Mutations in a minibinder against a lipocalin-like protein

The surface this binder covers is made mostly of beta strands, with a helical segment and loops alongside, and it mixes aromatic and aliphatic side chains with charged ones. It belongs to a lipocalin-like domain-containing protein from Flavobacteriaceae. The binder has 64 residues and three helices. All structures and binding effects described here are computed, and none is measured.

Target sequence: MKFYFTTLLVAFFLISCKNDKMSDNKTVMENNDNQPSLVGVWQMVGYYNYNDNKIVDSFMSSETYKQIKIYTPTKVMWSRLNKQDSTDWFGFGNYKITDNTLTENLVYGSNTMNKTIEKNNEFNFELVLNEDTYNQIELDENGDRILSENYIRIE

Starting binder sequence: SSEEERERMEEEMDDLFDEVEELLEDGDDDDSKERKKALRKKIIKFRRKYQGPAVYAMLNRLNK

Computed backbone of the complex, before any changes:
Amino acid sequence: MKFYFTTLLVAFFLISCKNDKMSDNKTVMENNDNQPSLVGVWQMVGYYNYNDNKIVDSFMSSETYKQIKIYTPTKVMWSRLNKQDSTDWFGFGNYKITDNTLTENLVYGSNTMNKTIEKNNEFNFELVLNEDTYNQIELDENGDRILSENYIRIE
Amino acid sequence: SSEEERERMEEEMDDLFDEVEELLEDGDDDDSKERKKALRKKIIKFRRKYQGPAVYAMLNRLNK
Repeated sequence: MKFYFTTLLVAFFLISCKNDKMSDNKTVMENNDNQPSLVGVWQMVGYYNYNDNKIVDSFMSSETYKQIKIYTPTKVMWSRLNKQDSTDWFGFGNYKITDNTLTENLVYGSNTMNKTIEKNNEFNFELVLNEDTYNQIELDENGDRILSENYIRIE
Repeated sequence: SSEEERERMEEEMDDLFDEVEELLEDGDDDDSKERKKALRKKIIKFRRKYQGPAVYAMLNRLNK
């Protein structure tokens, strides 16, 4: 019977044991260091409508319909351009992320947004976040997708 | 025209919010699920027409 992988095992032990790293400063950093961050400036590229969790309709941003969303570590704001109907939509508030849920608590905005905030000031979305893209997705009471806004990072 | 269009949008928005509140006040009856479906369709149609974020507030209230 032939042998051995024994020689290979001995070589591993000698080298690996000497390179013990100090367990300081890096472990003090926040957990989730490798997670994408929502902090930044985002440009809406379009939105989807869903049925049975499948995309059934889409809309793309254009010269006449645009939206920018800005997130700081704790604040959210957005401004919408819509040249077709001249309605004003902008808002400002706080946000948090828990697991895959984005929660925005809006404080004030444009006149029409303030009317909306009076009816409902907390907005919950499923969040799909990557390094340079994100989607915020409205769910129904069964957790099925209804519609999304789709964004790319520009800062 | 923009003021007239905004006033029309706000009137339709208020009417939809009123429909949501009336449905929720009626409670769960035999056709509540079907009425929610129909109202959700109206809300999505409103979004297609005006593109405002009010749809999220309406759906959130309806889907609680």

Each variant is made from and compared with the baseline, the best design so far, initially the starting binder.

Q: What does Ala57Tyr do in helix 3?

A: It is predicted to be harmful. Alanine sits against target Asn120 and Phe123, whereas with tyrosine the binder cannot be placed reliably. The ring probably needs more room than this site offers.

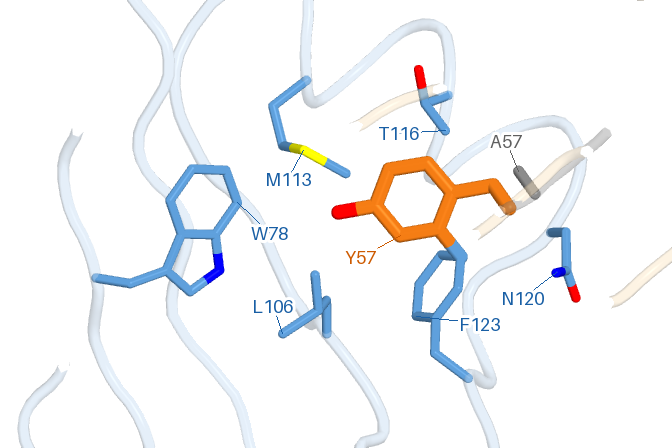
Ala57Tyr near target Asn120 and Phe123, with the old side chain gray, the new one orange and target residues blue. The close-ups each come from a single predicted structure, whose polar contacts are dashed; the discussion ignores those that don't recur across predictions.

Q: How does Arg6Tyr + Phe17Asp fare in helix 1?

A: It ranks about level, and the baseline stays. Arg6 only grazes target Thr87 and Thr112, while Tyr6 lies against target Thr112, Lys115 and Lys119. Asp17 loses the contact that phenylalanine makes with Lys119. One ring may compensate for the other, although the binder also sits differently.

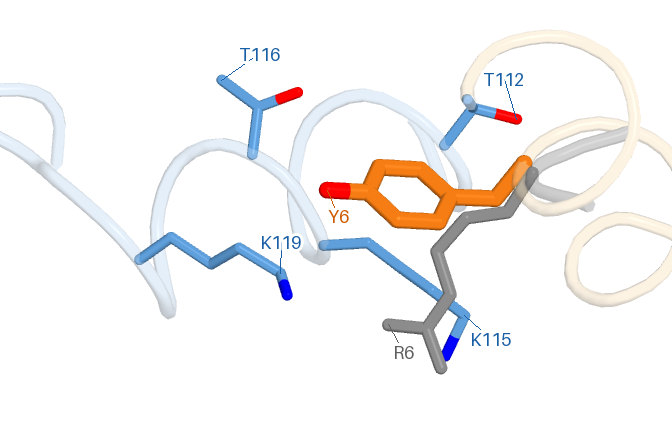
Arg6Tyr with target Thr112, Lys115 and Lys119, the old binder overlaid on the new pose.

Q: What about Arg47Lys + Tyr56Met + Asn60Asp, across helices 2 and 3?

A: Predicted binding is weaker, with no dependable placement. In the baseline, binder Arg47 hydrogen-bonds to target Asn49, and binder Asn60 to the backbone of target Glu122. Binder Tyr56 nestles among target Phe123, Phe125 and Leu147 and hydrogen-bonds to Glu149. Methionine lacks both its ring and its hydroxyl, but any of the three mutations could be responsible.

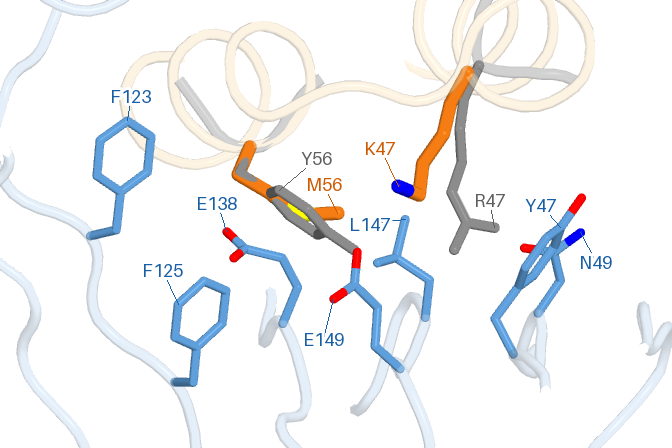
Tyr56Met and Arg47Lys overlaid on the earlier pose, near target Asn49, Phe123, Phe125 and Glu149.

Q: What happens with Arg40Lys + Ile44Val + Tyr56Met?

A: The variant ranks lower, and its position on the target is uncertain. In helix 2, Ile44 originally rests on target Ile146, while Arg40 skims target Glu141 and Ile146. The recurrence of Tyr56Met casts suspicion on it, but shortening the other two side chains may also cost contact.

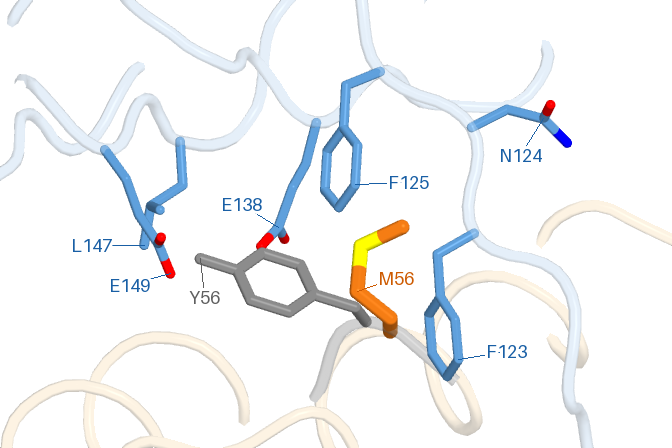
Tyr56Met among target Phe123, Phe125, Leu147 and Glu149.

Q: How does Ala57Glu compare?

A: It comes out behind in the prediction, and no reliable complex emerges. Glutamate brings bulk and charge to the spot where alanine meets target Asn120 and Phe123. Since tyrosine also ranks lower here, size is a plausible shared cause.

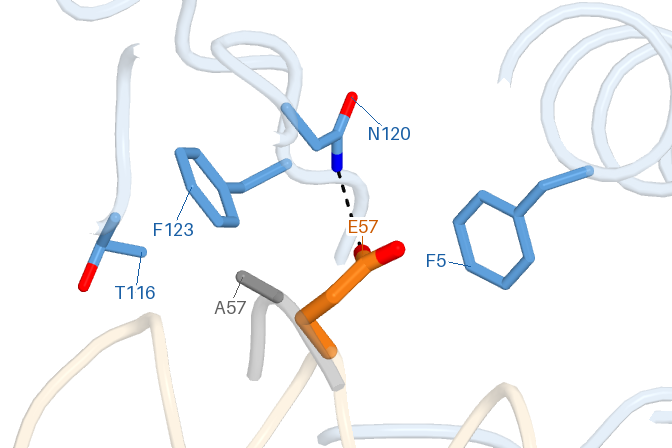
Ala57Glu beside target Thr116, Asn120 and Phe123.

Q: What is the effect of Arg40Gly?

A: The mutation is predicted to be harmful and leaves the docking unresolved. Arginine's faint contacts with target Glu141 and Ile146 hardly explain this. Glycine may destabilize helix 2, or a positive charge near Glu141 may matter.

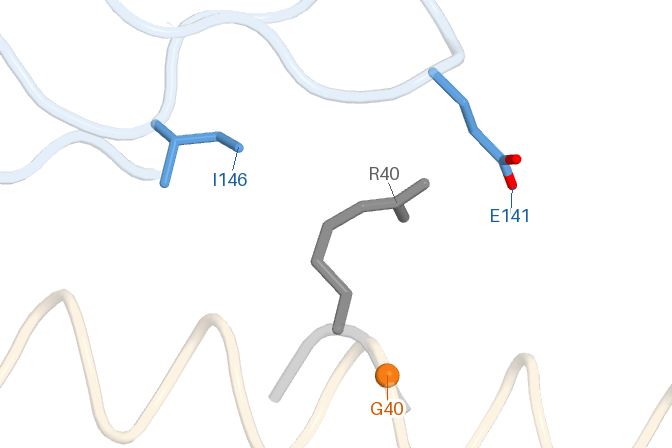
Arg40Gly near target Glu141 and Ile146.

Q: Where does Tyr50Thr + Pro53Ala rank?

A: It ranks lower, without a trustworthy binding position. Pro53, in helix 3, fits against target Trp89 and Met113, while Tyr50, in helix 2, only brushes target Asn82 and Asp85. Proline rings pair well with aromatic faces, so that loss is a possible cause, though it is not isolated.

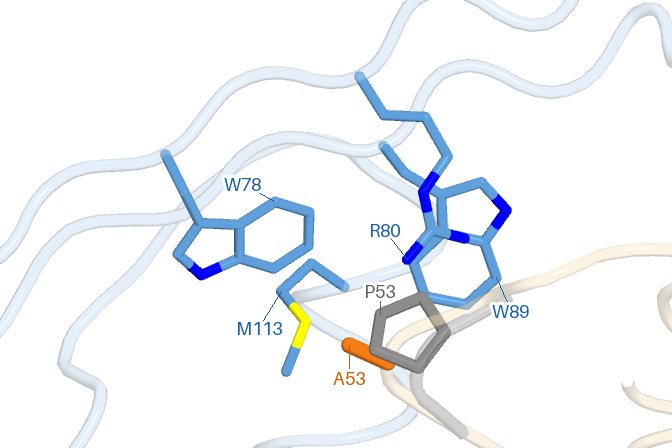
Pro53Ala among target Trp78, Arg80, Trp89 and Met113.

Q: What does Arg61Trp + Asn63Arg do at the end of helix 3?

A: The pair is predicted to be harmless but no better, and is not kept. Trp61 trades a hydrogen bond to the backbone of target Lys119 for packing against Lys119 and Asn120. Arg63 retains the bond to the backbone of target Leu139 and extends its contact from Asp140 to Leu139 and Glu141. Gains and losses, here and elsewhere, appear to cancel.

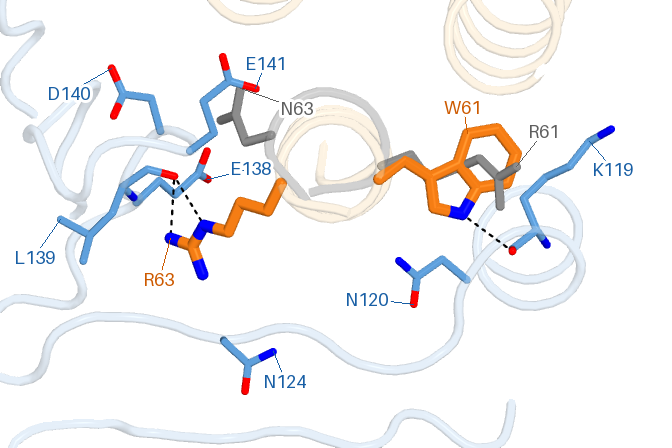
Arg61Trp and Asn63Arg with target Lys119, Asn120, Leu139, Asp140 and Glu141.

Q: And Ala54Ile, earlier in that helix?

A: Predicted binding is weaker. Alanine lies at the edge of contact with target Trp89 and Thr116, and the isoleucine variant has no well-defined position. The gap may be too narrow for a branched side chain.

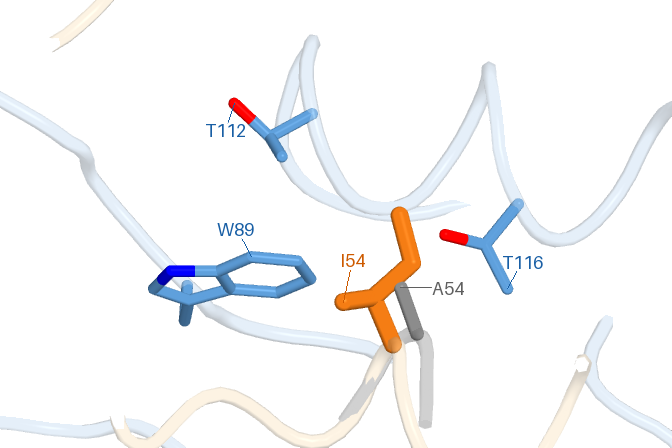
Ala54Ile near target Trp89, Thr112 and Thr116.

Q: How does Met13Ser + Phe17Tyr fare in helix 1?

A: It falls behind in the prediction, with its placement in doubt. In the baseline, Met13 leans on target Thr112 and Phe17 on target Lys119. Serine removes much nonpolar surface and tyrosine adds a hydroxyl to accommodate, so either could contribute.

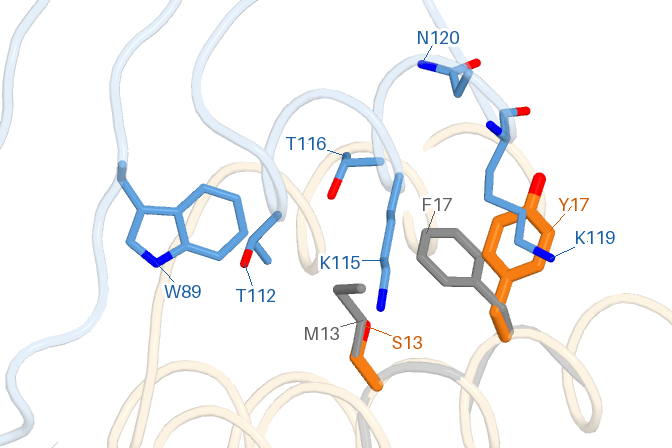
Met13Ser and Phe17Tyr overlaid on the earlier pose, near target Trp89, Thr112 and Lys119.

Q: What does Glu5Arg do near the start of helix 1?

A: It is predicted to be helpful and becomes the baseline. Glutamate scarcely reaches target Asp85, whereas arginine settles against it. Replacing a like charge with an opposite one probably helps, although no salt bridge is modelled.

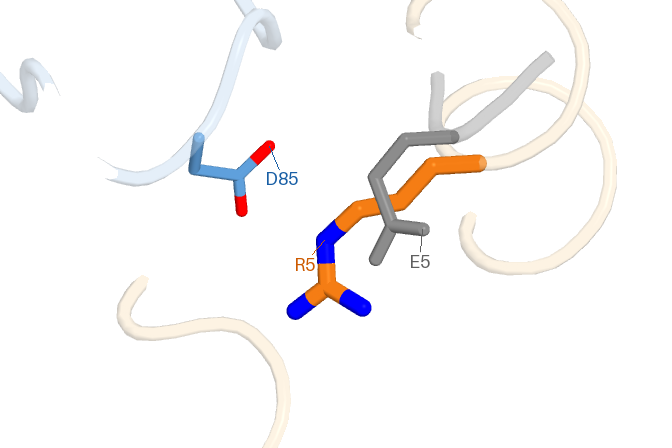
Glu5Arg beside target Asp85.

Q: What follows from Asp14Glu + Phe17Ile + Ala54Thr?

A: The variant ranks far lower and cannot be docked with confidence. In the baseline's helix 1, Asp14 forms a salt bridge with target Lys119, which Phe17 also touches. Both contacts may suffer. Threonine at binder position 54, branched like isoleucine, may also crowd target Trp89 and Thr116.

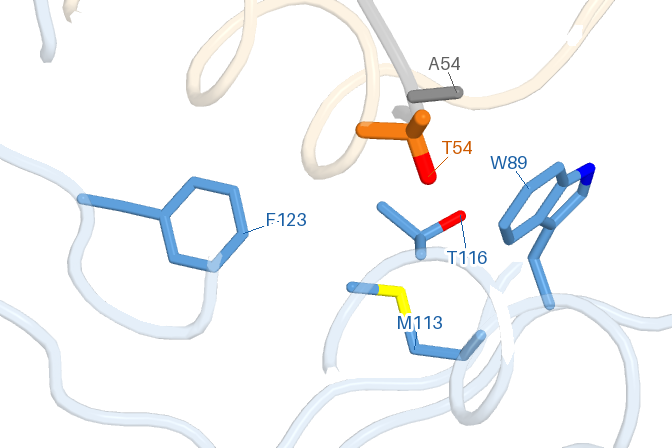
Ala54Thr overlaid on the earlier pose, near target Trp89, Met113 and Thr116.

Q: How does Arg47Gln + Asn60Ser compare?

A: Predicted binding is far stronger, and both mutations join the baseline. Binder Gln47 keeps arginine's contact with target Tyr47 and adds Leu147. Ser60 retains a hydrogen bond to target Asn120 but loses the one to the backbone of Glu122. Nearby, binder Arg48 gains a hydrogen bond to target Asn49 and contact with target Asp57, and binder Gln51 reaches target Phe59, while binder Ala57 loses its packing. The shorter side chains may let this region seat better, but neither can be credited alone.

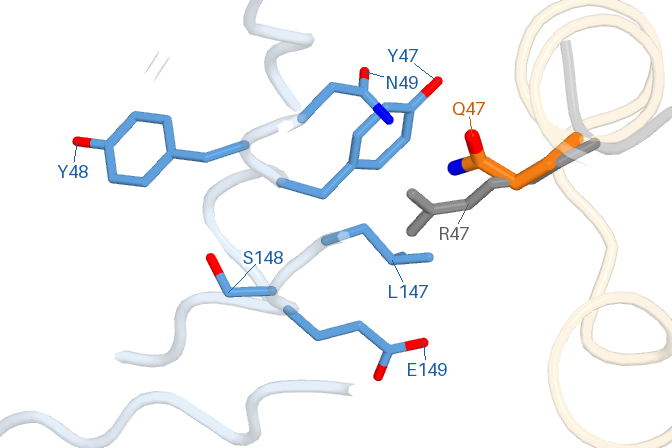
Arg47Gln with target Tyr47, Asn49, Leu147 and Glu149.

Q: What is the effect of Lys36His in helix 2?

A: It comes out far behind in the prediction. Lysine makes only glancing contact with target Glu141. Histidine touches and hydrogen-bonds to target Tyr108, but with the binder in a different position. Losing a positive charge near an acidic patch may matter, and the new bond evidently does not compensate.

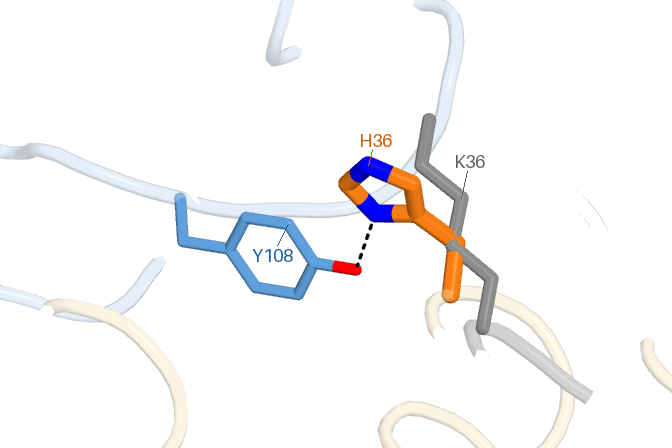
Lys36His with target Tyr108, the old binder overlaid on the new pose.

Q: Where does Gln51Val + Ser60His rank?

A: It ranks far lower, and the binder shifts. Gln51, in the loop before helix 3, lies against target Phe59 and Tyr65 and makes backbone hydrogen bonds with target Tyr65 and Arg80. Val51 instead meets target Ile68 and Ile70, while His60 loses serine's bond to target Asn120 and finds no lasting partner. Either mutation could unseat the binder.

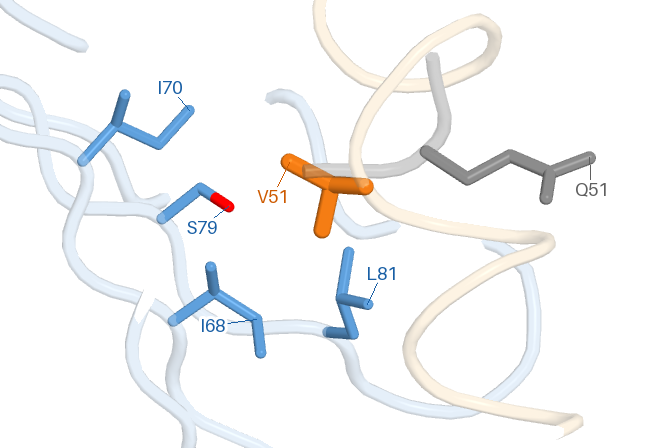
Gln51Val with target Ile68 and Ile70, the old binder overlaid on the new pose.

Q: What about Asp29Gly, in the loop after helix 1?

A: Predicted binding is essentially unchanged, so the baseline stays. Neither residue makes lasting contact with the target, and loops often accommodate glycine.

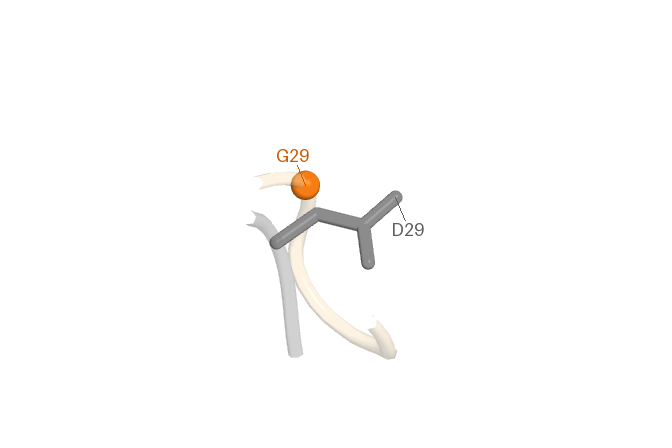
Asp29Gly, with no target residue close enough to be drawn.

Q: What does Ser2Pro + Gly52Val + Asn63Lys do?

A: It comes out ahead in the prediction and is carried forward. In helix 1, Pro2 stays against target Asp85 but gives up serine's backbone hydrogen bond with target Ser86. In the loop, Val52 presses on target Trp89, which glycine hardly reaches. Lys63 keeps the bond to the backbone of target Leu139, loses contact with Glu141 and adds a salt bridge to Glu138. The added packing and charge pairing are both plausible contributors.

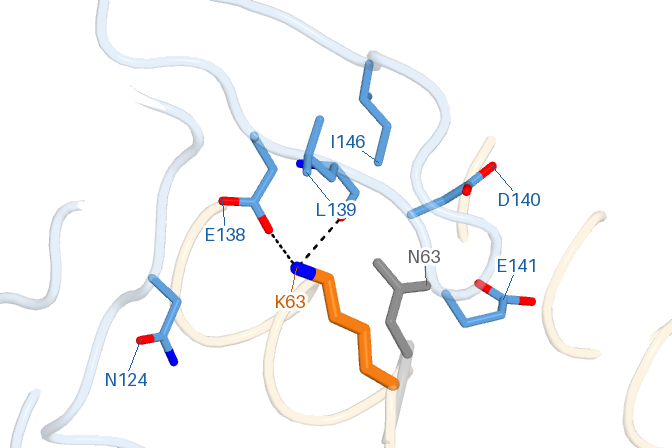
Asn63Lys with target Glu138, Leu139, Asp140 and Glu141.

The best design overall ranks far higher than the start and carries Ser2Pro + Glu5Arg + Arg47Gln + Gly52Val + Asn60Ser + Asn63Lys.

Final binder sequence: SPEERRERMEEEMDDLFDEVEELLEDGDDDDSKERKKALRKKIIKFQRKYQVPAVYAMLSRLKK

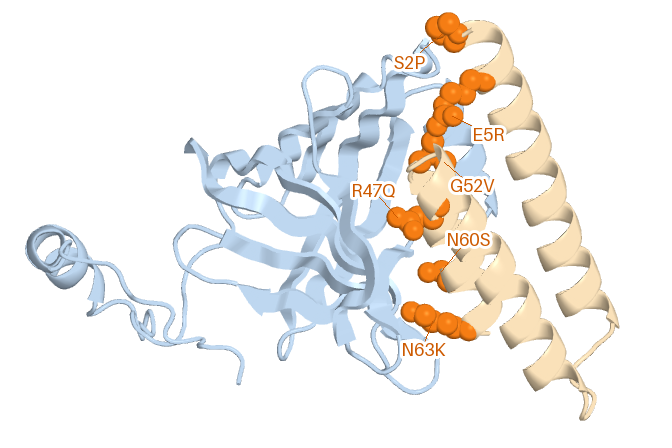
The final complex, with the target pale blue, the binder pale orange and side chains that differ from the start as orange spheres.

Q: What does this target want from a binder?

A: The predictions favor an interface centered on the binder's second loop and helix 3. Gln51 lies against target Tyr47, Phe59 and Tyr65, nonpolar Val52 and Pro53 cover target Trp89, and Tyr56 offers a ring to target Phe123 and Phe125 and a hydroxyl to Glu149. Binder Met13, Phe17, Ile44 and Leu59 add nonpolar contact around them, and glutamine at binder position 47 is favored together with serine at 60.

Around this center, the predictions favor positive side chains facing acidic ones: binder Arg5, Arg40, Arg48 and Lys63 meet target Asp85, Glu141, Asp57 and Glu138, respectively. They argue against enlarging binder Ala54 or Ala57, and against glycine at 40 or histidine at 36. Replacing binder Met13, Gln51, Pro53 or Tyr56 also looks risky, though that evidence comes only from combined mutations.